Engineer: The binder covers a surface of helices, strands and loops on an HxlR family transcriptional regulator.

The target is: MSDKLREEIKERILNNDYHCEKELTLSIISGKWKVVILWHLGVEGPHRFSELQRLFPKISHKILSNQLRELMEDGIVHREVFPEVPPKVEYSMTALGMTLLPIVELMYEWGKKRIDQIKQESNEKNNEVISDDLNSDAAKVKHQSRI

The starting design, a 94-residue minibinder, is: SEFRVPYLERLLKLLMQHILFIVKRYEKARRASGGDDASEKVVRSIRKQLIDPIELIKAELAELEALTPPEDFADLKKDVEDVISAAEDVLNSN

Modelled complex:
């Protein structure tokens, strides 16, 4: 259980076929969706597949299923079937999976600060253009992404 | 390393939240159980989910204790110990 990891990744590690330990971390969390899935499961608790699908309406069923399967194969996510009628299937963070959350939080914090800097620089440029242009009528669009 | 202490402090807080979520789910499932076999299986499954997080939070607290003076995290240590105690009461209940 503590050694759950996809076989091709495990073989590379056991054969010392890697340059840096960060490569393991990246192979576990790489991809558009895994980090945000882990955040929701870790902070909000267990989810059904359909609940995850609703959080990410642009992800296909196939891609979400593949992302969850890889996370389960790597020992990060657990799938539980409860014997209700009909059966309830939930996805949750394992204890090992919880150890990734501080890393995910730092990724968020760095990204948030960088986004704020870019928006501040854009606002300062727009203010300079407006002060130089007596006929400025451009509308500013605010954009904020969080996942 | 220098990065290990802040990492452990944040991990301990997240593990406390995780454990308390499981305890709350256990209490709800226990109150809702009518004693039938399916309900009792749900209760036992949730109770078992405490085993690994309790072992982990204990190990991570011990590592933090080895890396920094206890006065630097006394409030966090107390909170973690209280959560462990509450979770172990659930795990060991008859």
């Amino acid at each position: 259980m503590s050694d759950k990891l996809r076989e091709e990744i495990k073989e590379r590690i056991l054969n010392n076929d890697y340059h840096c330990e960060k490569e393991l971390t990246l192979s576990i969390i790489s991809g558009k969706w895994k980090v945000v899935i882990l955040w929701h499961l870790g902070v909000e608790g267990p989810h059904r597949f359909s609940e995850l699908q609703r959080l990410f309406p642009k992800i296909s069923h196939k891609i979400l299923s593949n992302q969850l399967r890889e996370l389960m194969e790597d020992g990060i996510v657990h799938r539980e079937v409860f014997p209700e009628v009909p059966p309830k299937v939930e996805y949750s963070m394992t204890a090992l999976g919880m150890t990734l959350l501080p890393i995910v939080e730092l990724m968020y914090e760095w990204g948030k600060k960088r986004i704020d800097q870019i928006k501040q620089e854009s606002n300062e440029k727009n203010n300079e253009v407006i002060s130089d242009d007596l006929n400025s009528d451009a509308a500013k669009v605010k954009h904020q992404s969080r996942i | 390393s220098e990065f290990r202490v802040p990492y452990l402090e944040r991990l301990l807080k997240l593990l406390m939240q995780h454990i308390l979520f499981i305890v709350k789910r256990y209490e709800k499932a226990r109150r809702a159980s009518g004693g039938d076999d399916a309900s009792e299986k749900v209760v036992r499954s949730i109770r078992k989910q405490l085993i690994d997080p309790i072992e982990l939070i204990k190990a991570e607290l011990a590592e933090l204790e080895a890396l920094t003076p206890p006065e630097d995290f006394a409030d966090l240590k107390k909170d973690v110990e209280d959560v462990i105690s509450a979770a172990e009461d659930v795990l060991n209940s008859n």

Analyst: All structures and outcomes here are computed predictions, untested by experiment.

Engineer: Leu14, in the binder's first helix, rests on the target's Leu101 and Pro102. How does L14F affect the favourability of binding?

Analyst: It is predicted to rise, making this the working design. Phe14 keeps both contacts and adds the target's Trp39 and Glu105, so the larger ring probably fills this largely hydrophobic patch better.

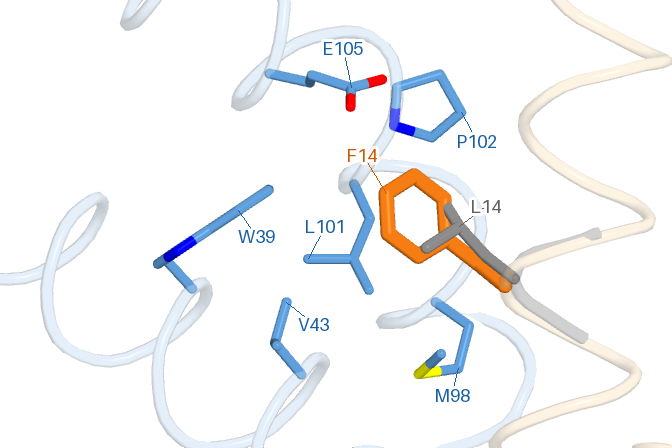
L14F near the target's Trp39, Leu101 and Pro102, with the old side chain gray, the new orange and target residues blue. Throughout, dashed lines are the polar contacts of just the one model drawn; the text follows the consensus of the predictions, so the two can differ.

Engineer: In our second helix, Ile46 lies against the target's Phe82 and Gln49 grazes its Glu80. Evaluate I46V with Q49R.

Analyst: Predicted affinity is about the same, so neither stays. Arg49 hydrogen-bonds to the target's Ser92 while the smaller Val46 nearly loses Phe82; the effects may cancel.

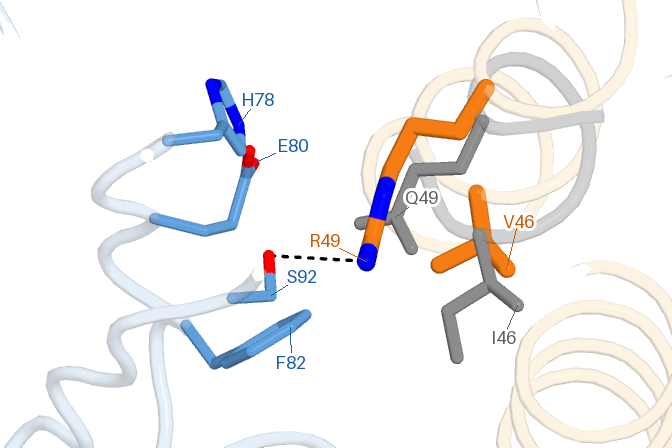
Q49R and I46V beside the target's Glu80, Phe82 and Ser92.

Engineer: Our first-helix Tyr7 contacts the target's Pro102 and hydrogen-bonds to its Thr99 backbone. Would Y7F hold more firmly?

Analyst: Less firmly, in the prediction. Phe7 touches the target's Pro102 and Ile103 but lacks the hydroxyl, suggesting that the hydrogen bond matters.

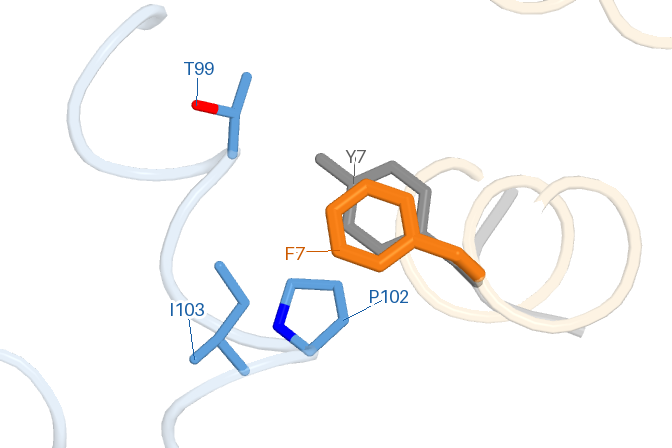
Y7F with the target's Thr99, Pro102 and Ile103.

Engineer: Our Phe14 covers the Trp39 patch, and our first-helix Arg25 touches the target's Pro46 and pairs with its Glu90. What are F14V and R25F likely to do?

Analyst: Greatly diminish predicted binding, leaving no reliable placement of the binder. Losing the ring or the salt bridge could each be responsible.

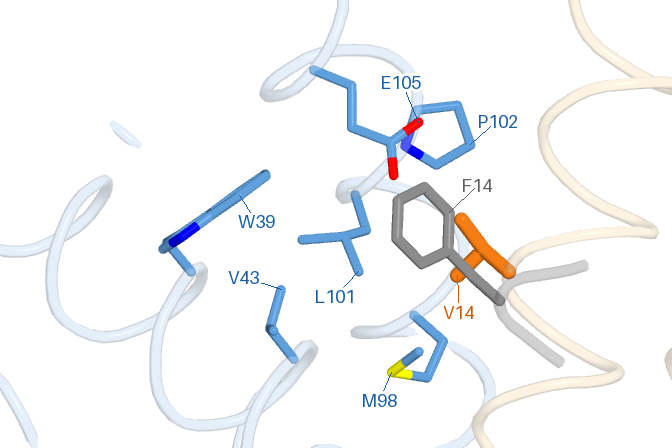
F14V near the target's Trp39, Leu101 and Pro102.

Engineer: Lys28, in our first helix, makes no lasting target contact. Would K28R loosen the grip?

Analyst: No, the modelled grip is unchanged, and we keep lysine. Arginine carries the same charge and finds no steady partner either.

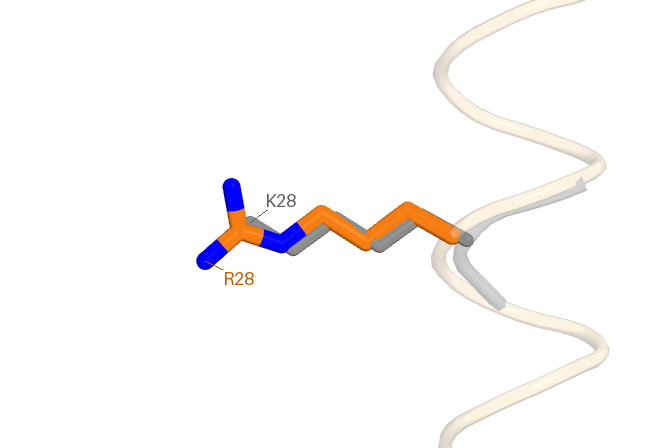
K28R, with no target residue near enough to draw.

Engineer: Our first-helix His18 leans on the target's Met98. How does H18F affect binding?

Analyst: It is predicted to be essentially unaffected, so histidine stays. Phe18 adds the target's Met93 and Thr94, but our Arg25 leaves its Pro46, perhaps offsetting the gain.

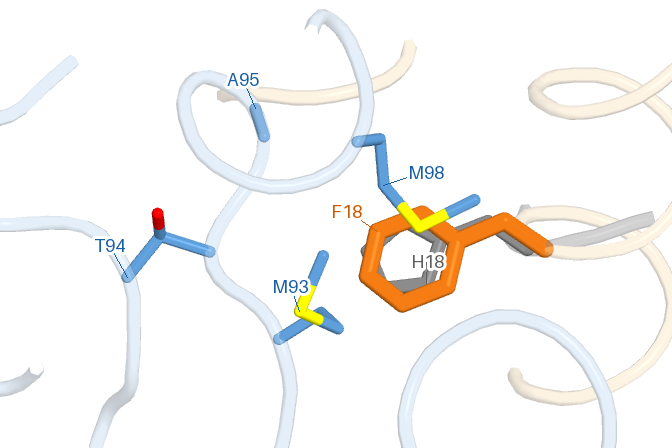
H18F beside the target's Met93, Thr94 and Met98.

Engineer: Our nearby Leu15 also meets the target's Met98. Evaluate L15M.

Analyst: Predicted affinity decreases. Met15 keeps that contact, but elsewhere we gain some contacts and lose those with the target's Pro46 and, through our Pro53, Ala95. The flexible methionine may seat the helix differently.

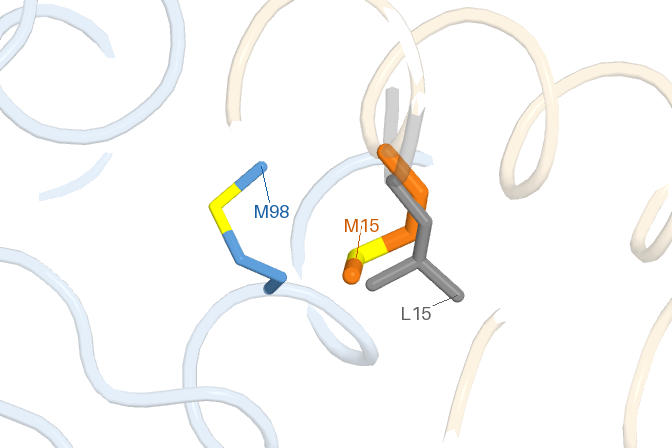
L15M against the target's Met98.

Engineer: Our Tyr7 bonds to the target's Thr99, our first-helix Phe21 brushes its Glu44 and Gly45, and our second-helix Asp52 skims its Met1 and Ala95. Would Y7W, F21H and D52Q hold more firmly?

Analyst: Far less firmly, as modelled. His21 rests on Glu44, Gln52 remains peripheral, and Trp7 loses the hydrogen bond as Phe7 does. That loss plausibly contributes, though all three may matter.

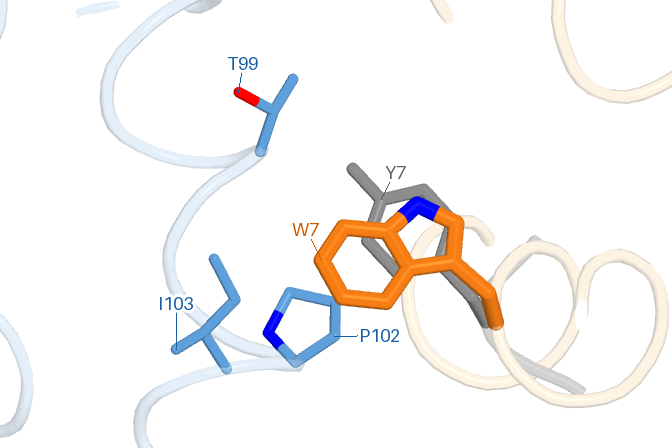
Y7W with the target's Thr99, Pro102 and Ile103.

Engineer: Our first-helix Leu11 sits on the target's Thr99 and Pro102, and our second-helix Pro53 on its Ala95. What might L11A with P53K do?

Analyst: Sharply weaken predicted binding, with no dependable docking position. Alanine may leave a cavity, or lysine may crowd a nonpolar contact; this variant cannot separate them.

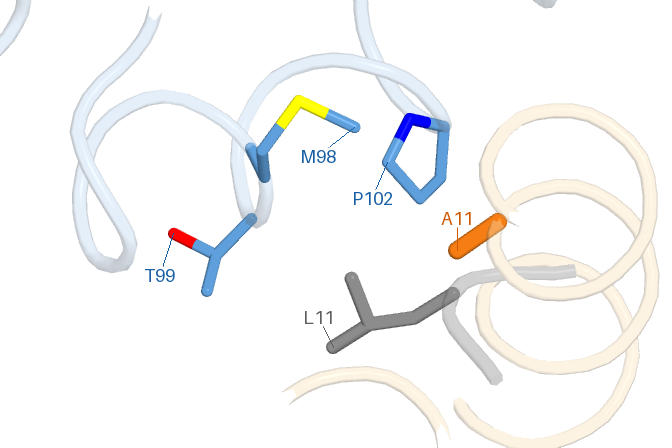
L11A near the target's Met98, Thr99 and Pro102.

Engineer: Our Phe14 reaches the target's Trp39, His18 its Met98, and Asp52 only just its Met1 and Ala95. Would F14Y, H18R and D52F loosen the grip?

Analyst: Yes, the predicted grip loosens greatly. Tyr14 hydrogen-bonds to the target's Glu105 but loses Trp39, while Arg18 and Phe52 make only glancing contacts. Added polarity at 14 and 18 may suit this greasy surface poorly, though no mutation is isolated.

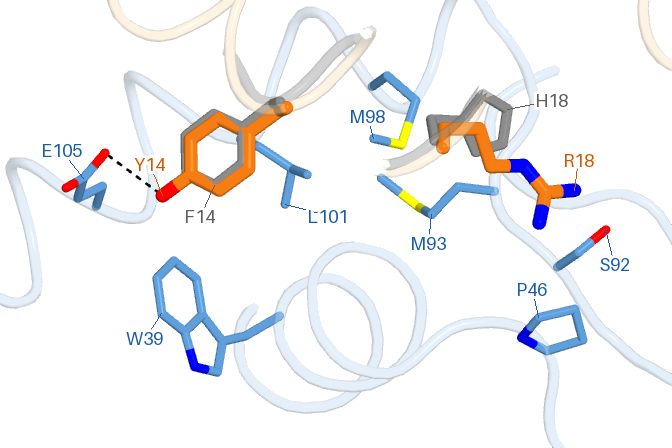
F14Y and H18R near the target's Trp39, Met98 and Glu105.

Engineer: Our second-helix Ser45 hydrogen-bonds to the target's Glu80. How does S45N affect the favourability of binding?

Analyst: It falls in the prediction. Asn45 keeps the bond, so the contacts don't explain the decline.

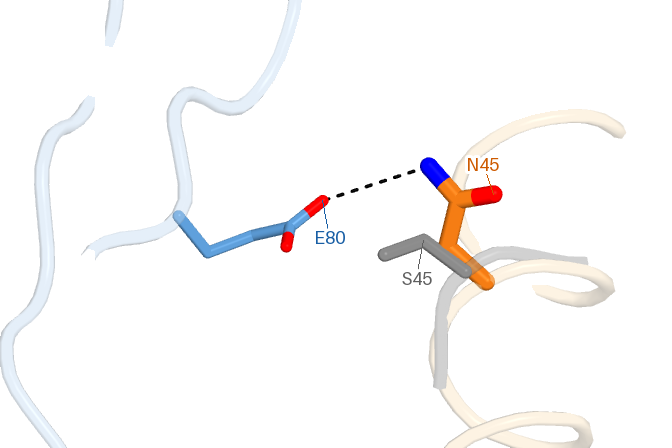
S45N beside the target's Glu80.

Engineer: Our Arg25 touches the target's Pro46 and bridges to its Glu90, near its positively charged Lys88. Evaluate R25K.

Analyst: Computed affinity decreases. Lys25 pairs with the target's Glu80 instead and leaves Pro46. Arginine's longer reach and flat end probably fit better, so charge alone seems insufficient.

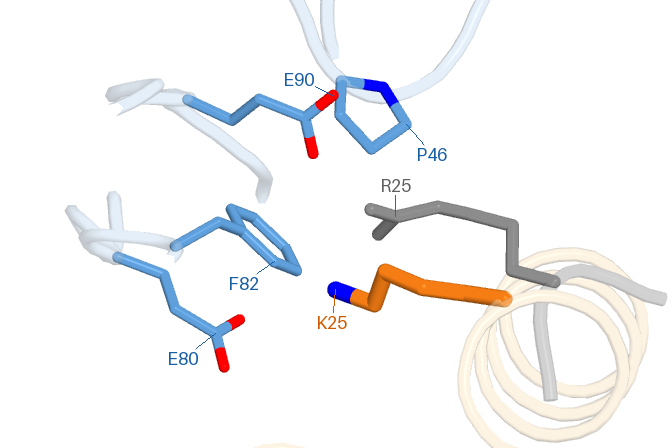
R25K among the target's Pro46, Glu80, Phe82 and Glu90.

Engineer: Our first-helix Ala32 has no steady target contact, and our second-helix Val42 lies on the target's Phe82 and Pro83. Would A32L with V42T hold more firmly?

Analyst: Yes, the prediction is firmer, and both join the working design. Thr42 retains only Phe82 and Leu32 has no steady partner, so the contacts leave the gain unexplained.

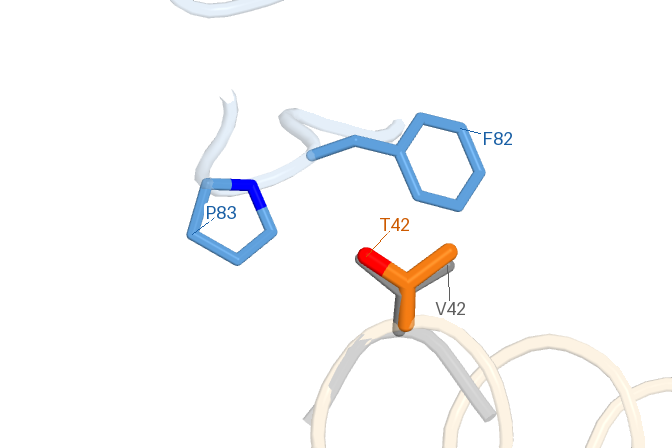
V42T beside the target's Phe82 and Pro83.

Engineer: Our second-helix Ala38 touches the target's Pro83. What is A38P likely to do?

Analyst: Diminish predicted binding. Pro38 keeps the contact, but proline's rigid backbone may shift the helix.

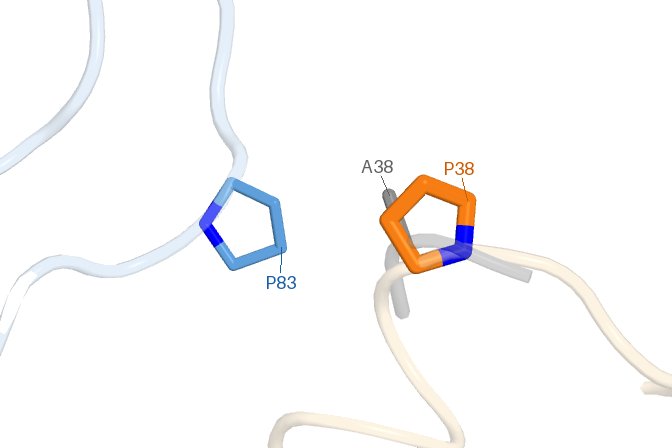
A38P against the target's Pro83.

Engineer: Asp36, in a binder loop, has no lasting target contact. Would D36S loosen the grip?

Analyst: No, the expected grip is similar, and aspartate stays. Serine makes no steady contact either, presumably explaining the indifference.

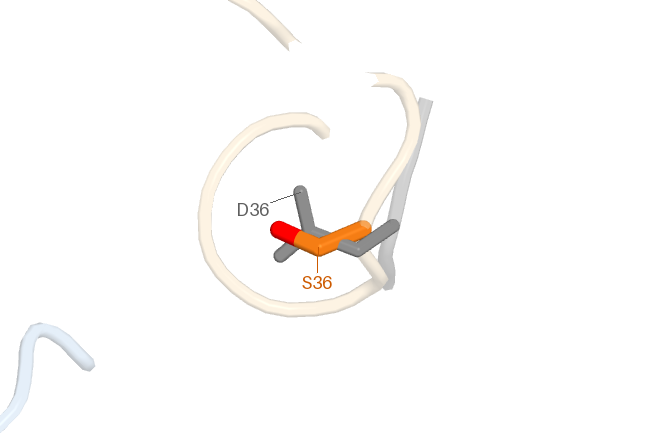
D36S, with no target residue near enough to draw.

Engineer: Take our Ala38, against the target's Pro83, and our second-helix Lys48, which has no steady contact. How do A38P and K48Q together affect binding?

Analyst: It is predicted to become less favourable. Pro38 still meets Pro83, and Gln48 finds no partner. Since A38P alone also fares worse, proline is the likely cause.

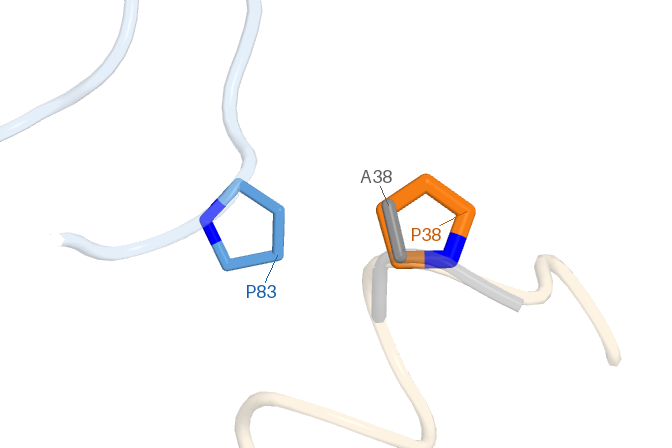
A38P next to the target's Pro83.

Engineer: Our first-helix Ile22 has no steady target contact, Ile46 now only grazes the target's Phe82, and Pro53 rests on its Ala95. Evaluate I22G, I46T and P53A.

Analyst: Predicted affinity increases, and all three enter the working design. Gly22 has no steady contact and Ala53 scarcely reaches Ala95, but Thr46 packs against the target's Glu80 and Phe82. Our Arg25 and Lys28 also reach Phe82, and our Phe21 settles on the target's Glu44. Smaller side chains and the removal of a helical proline may let the helices reseat, though no single mutation can be credited.

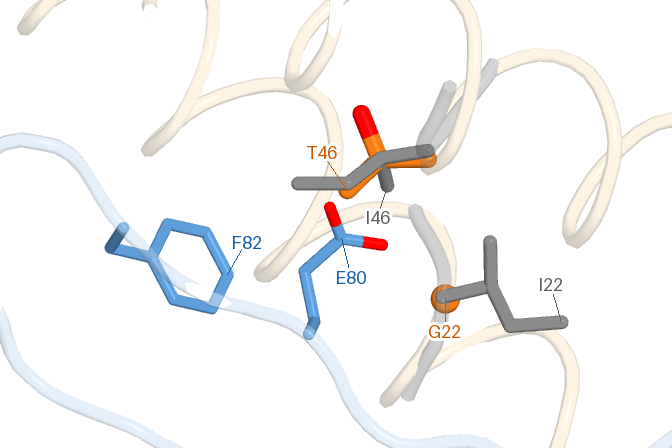
I46T and I22G near the target's Glu80 and Phe82, with the old binder laid onto the new pose.

Engineer: Our Phe14 covers the Trp39 patch, Gln49 now meets the target's His78, and second-helix Leu56 its Met1 and Ala95. Would F14L, Q49D and L56I hold more firmly?

Analyst: Far less firmly, as predicted. Ile56 keeps its contacts, but Leu14 loses the target's Trp39 and Glu105, and Asp49 brings negative charge near its Glu80. Lost packing and repulsion probably both contribute.

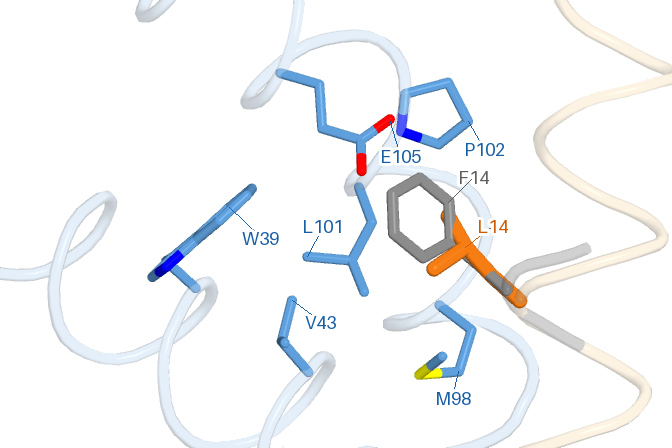
F14L near the target's Trp39, Leu101 and Pro102.

Engineer: Which design comes out best overall?

Analyst: The working design with L14F, I22G, A32L, V42T, I46T and P53A. It is predicted to bind far better than the start, with a confidently modelled interface.

Its sequence is: SEFRVPYLERLLKFLMQHILFGVKRYEKARRLSGGDDASEKTVRSTRKQLIDAIELIKAELAELEALTPPEDFADLKKDVEDVISAAEDVLNSN

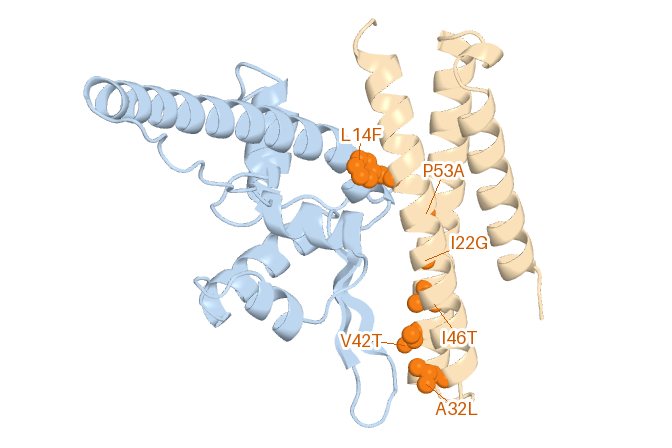
The final complex, target pale blue and binder pale orange, with side chains that differ from the start as orange spheres.

Engineer: What does this target want from a binder?

Analyst: Along the binder's first helix, the predictions favor Phe14 reaching the target's Trp39, Tyr7 bonding to its Thr99 backbone, and leucines at 11 and 15 on its Pro102 and Met98. Binder position 18 accepts histidine or phenylalanine, and 25 prefers arginine to lysine.

Around the target's Phe82, the best model places the binder's Arg25, Lys28, Leu32, Thr42 and Thr46, with Lys28 now pairing with the target's Glu84 and Glu90. Small polar side chains suit the adjoining strand: our Ser45 bonds to the target's His78 and Glu80, and our Thr42 to its Val81 backbone.

The predictions disfavor losing the hydroxyl at binder position 7, methionine at 15, proline at 38 and asparagine at 45. Combined mutations also caution against shrinking 11 or 14, or placing an acid at 49. An extra contact alone is no guide: our Arg10 pairs with the target's Glu109 in several variants, all predicted to bind less well.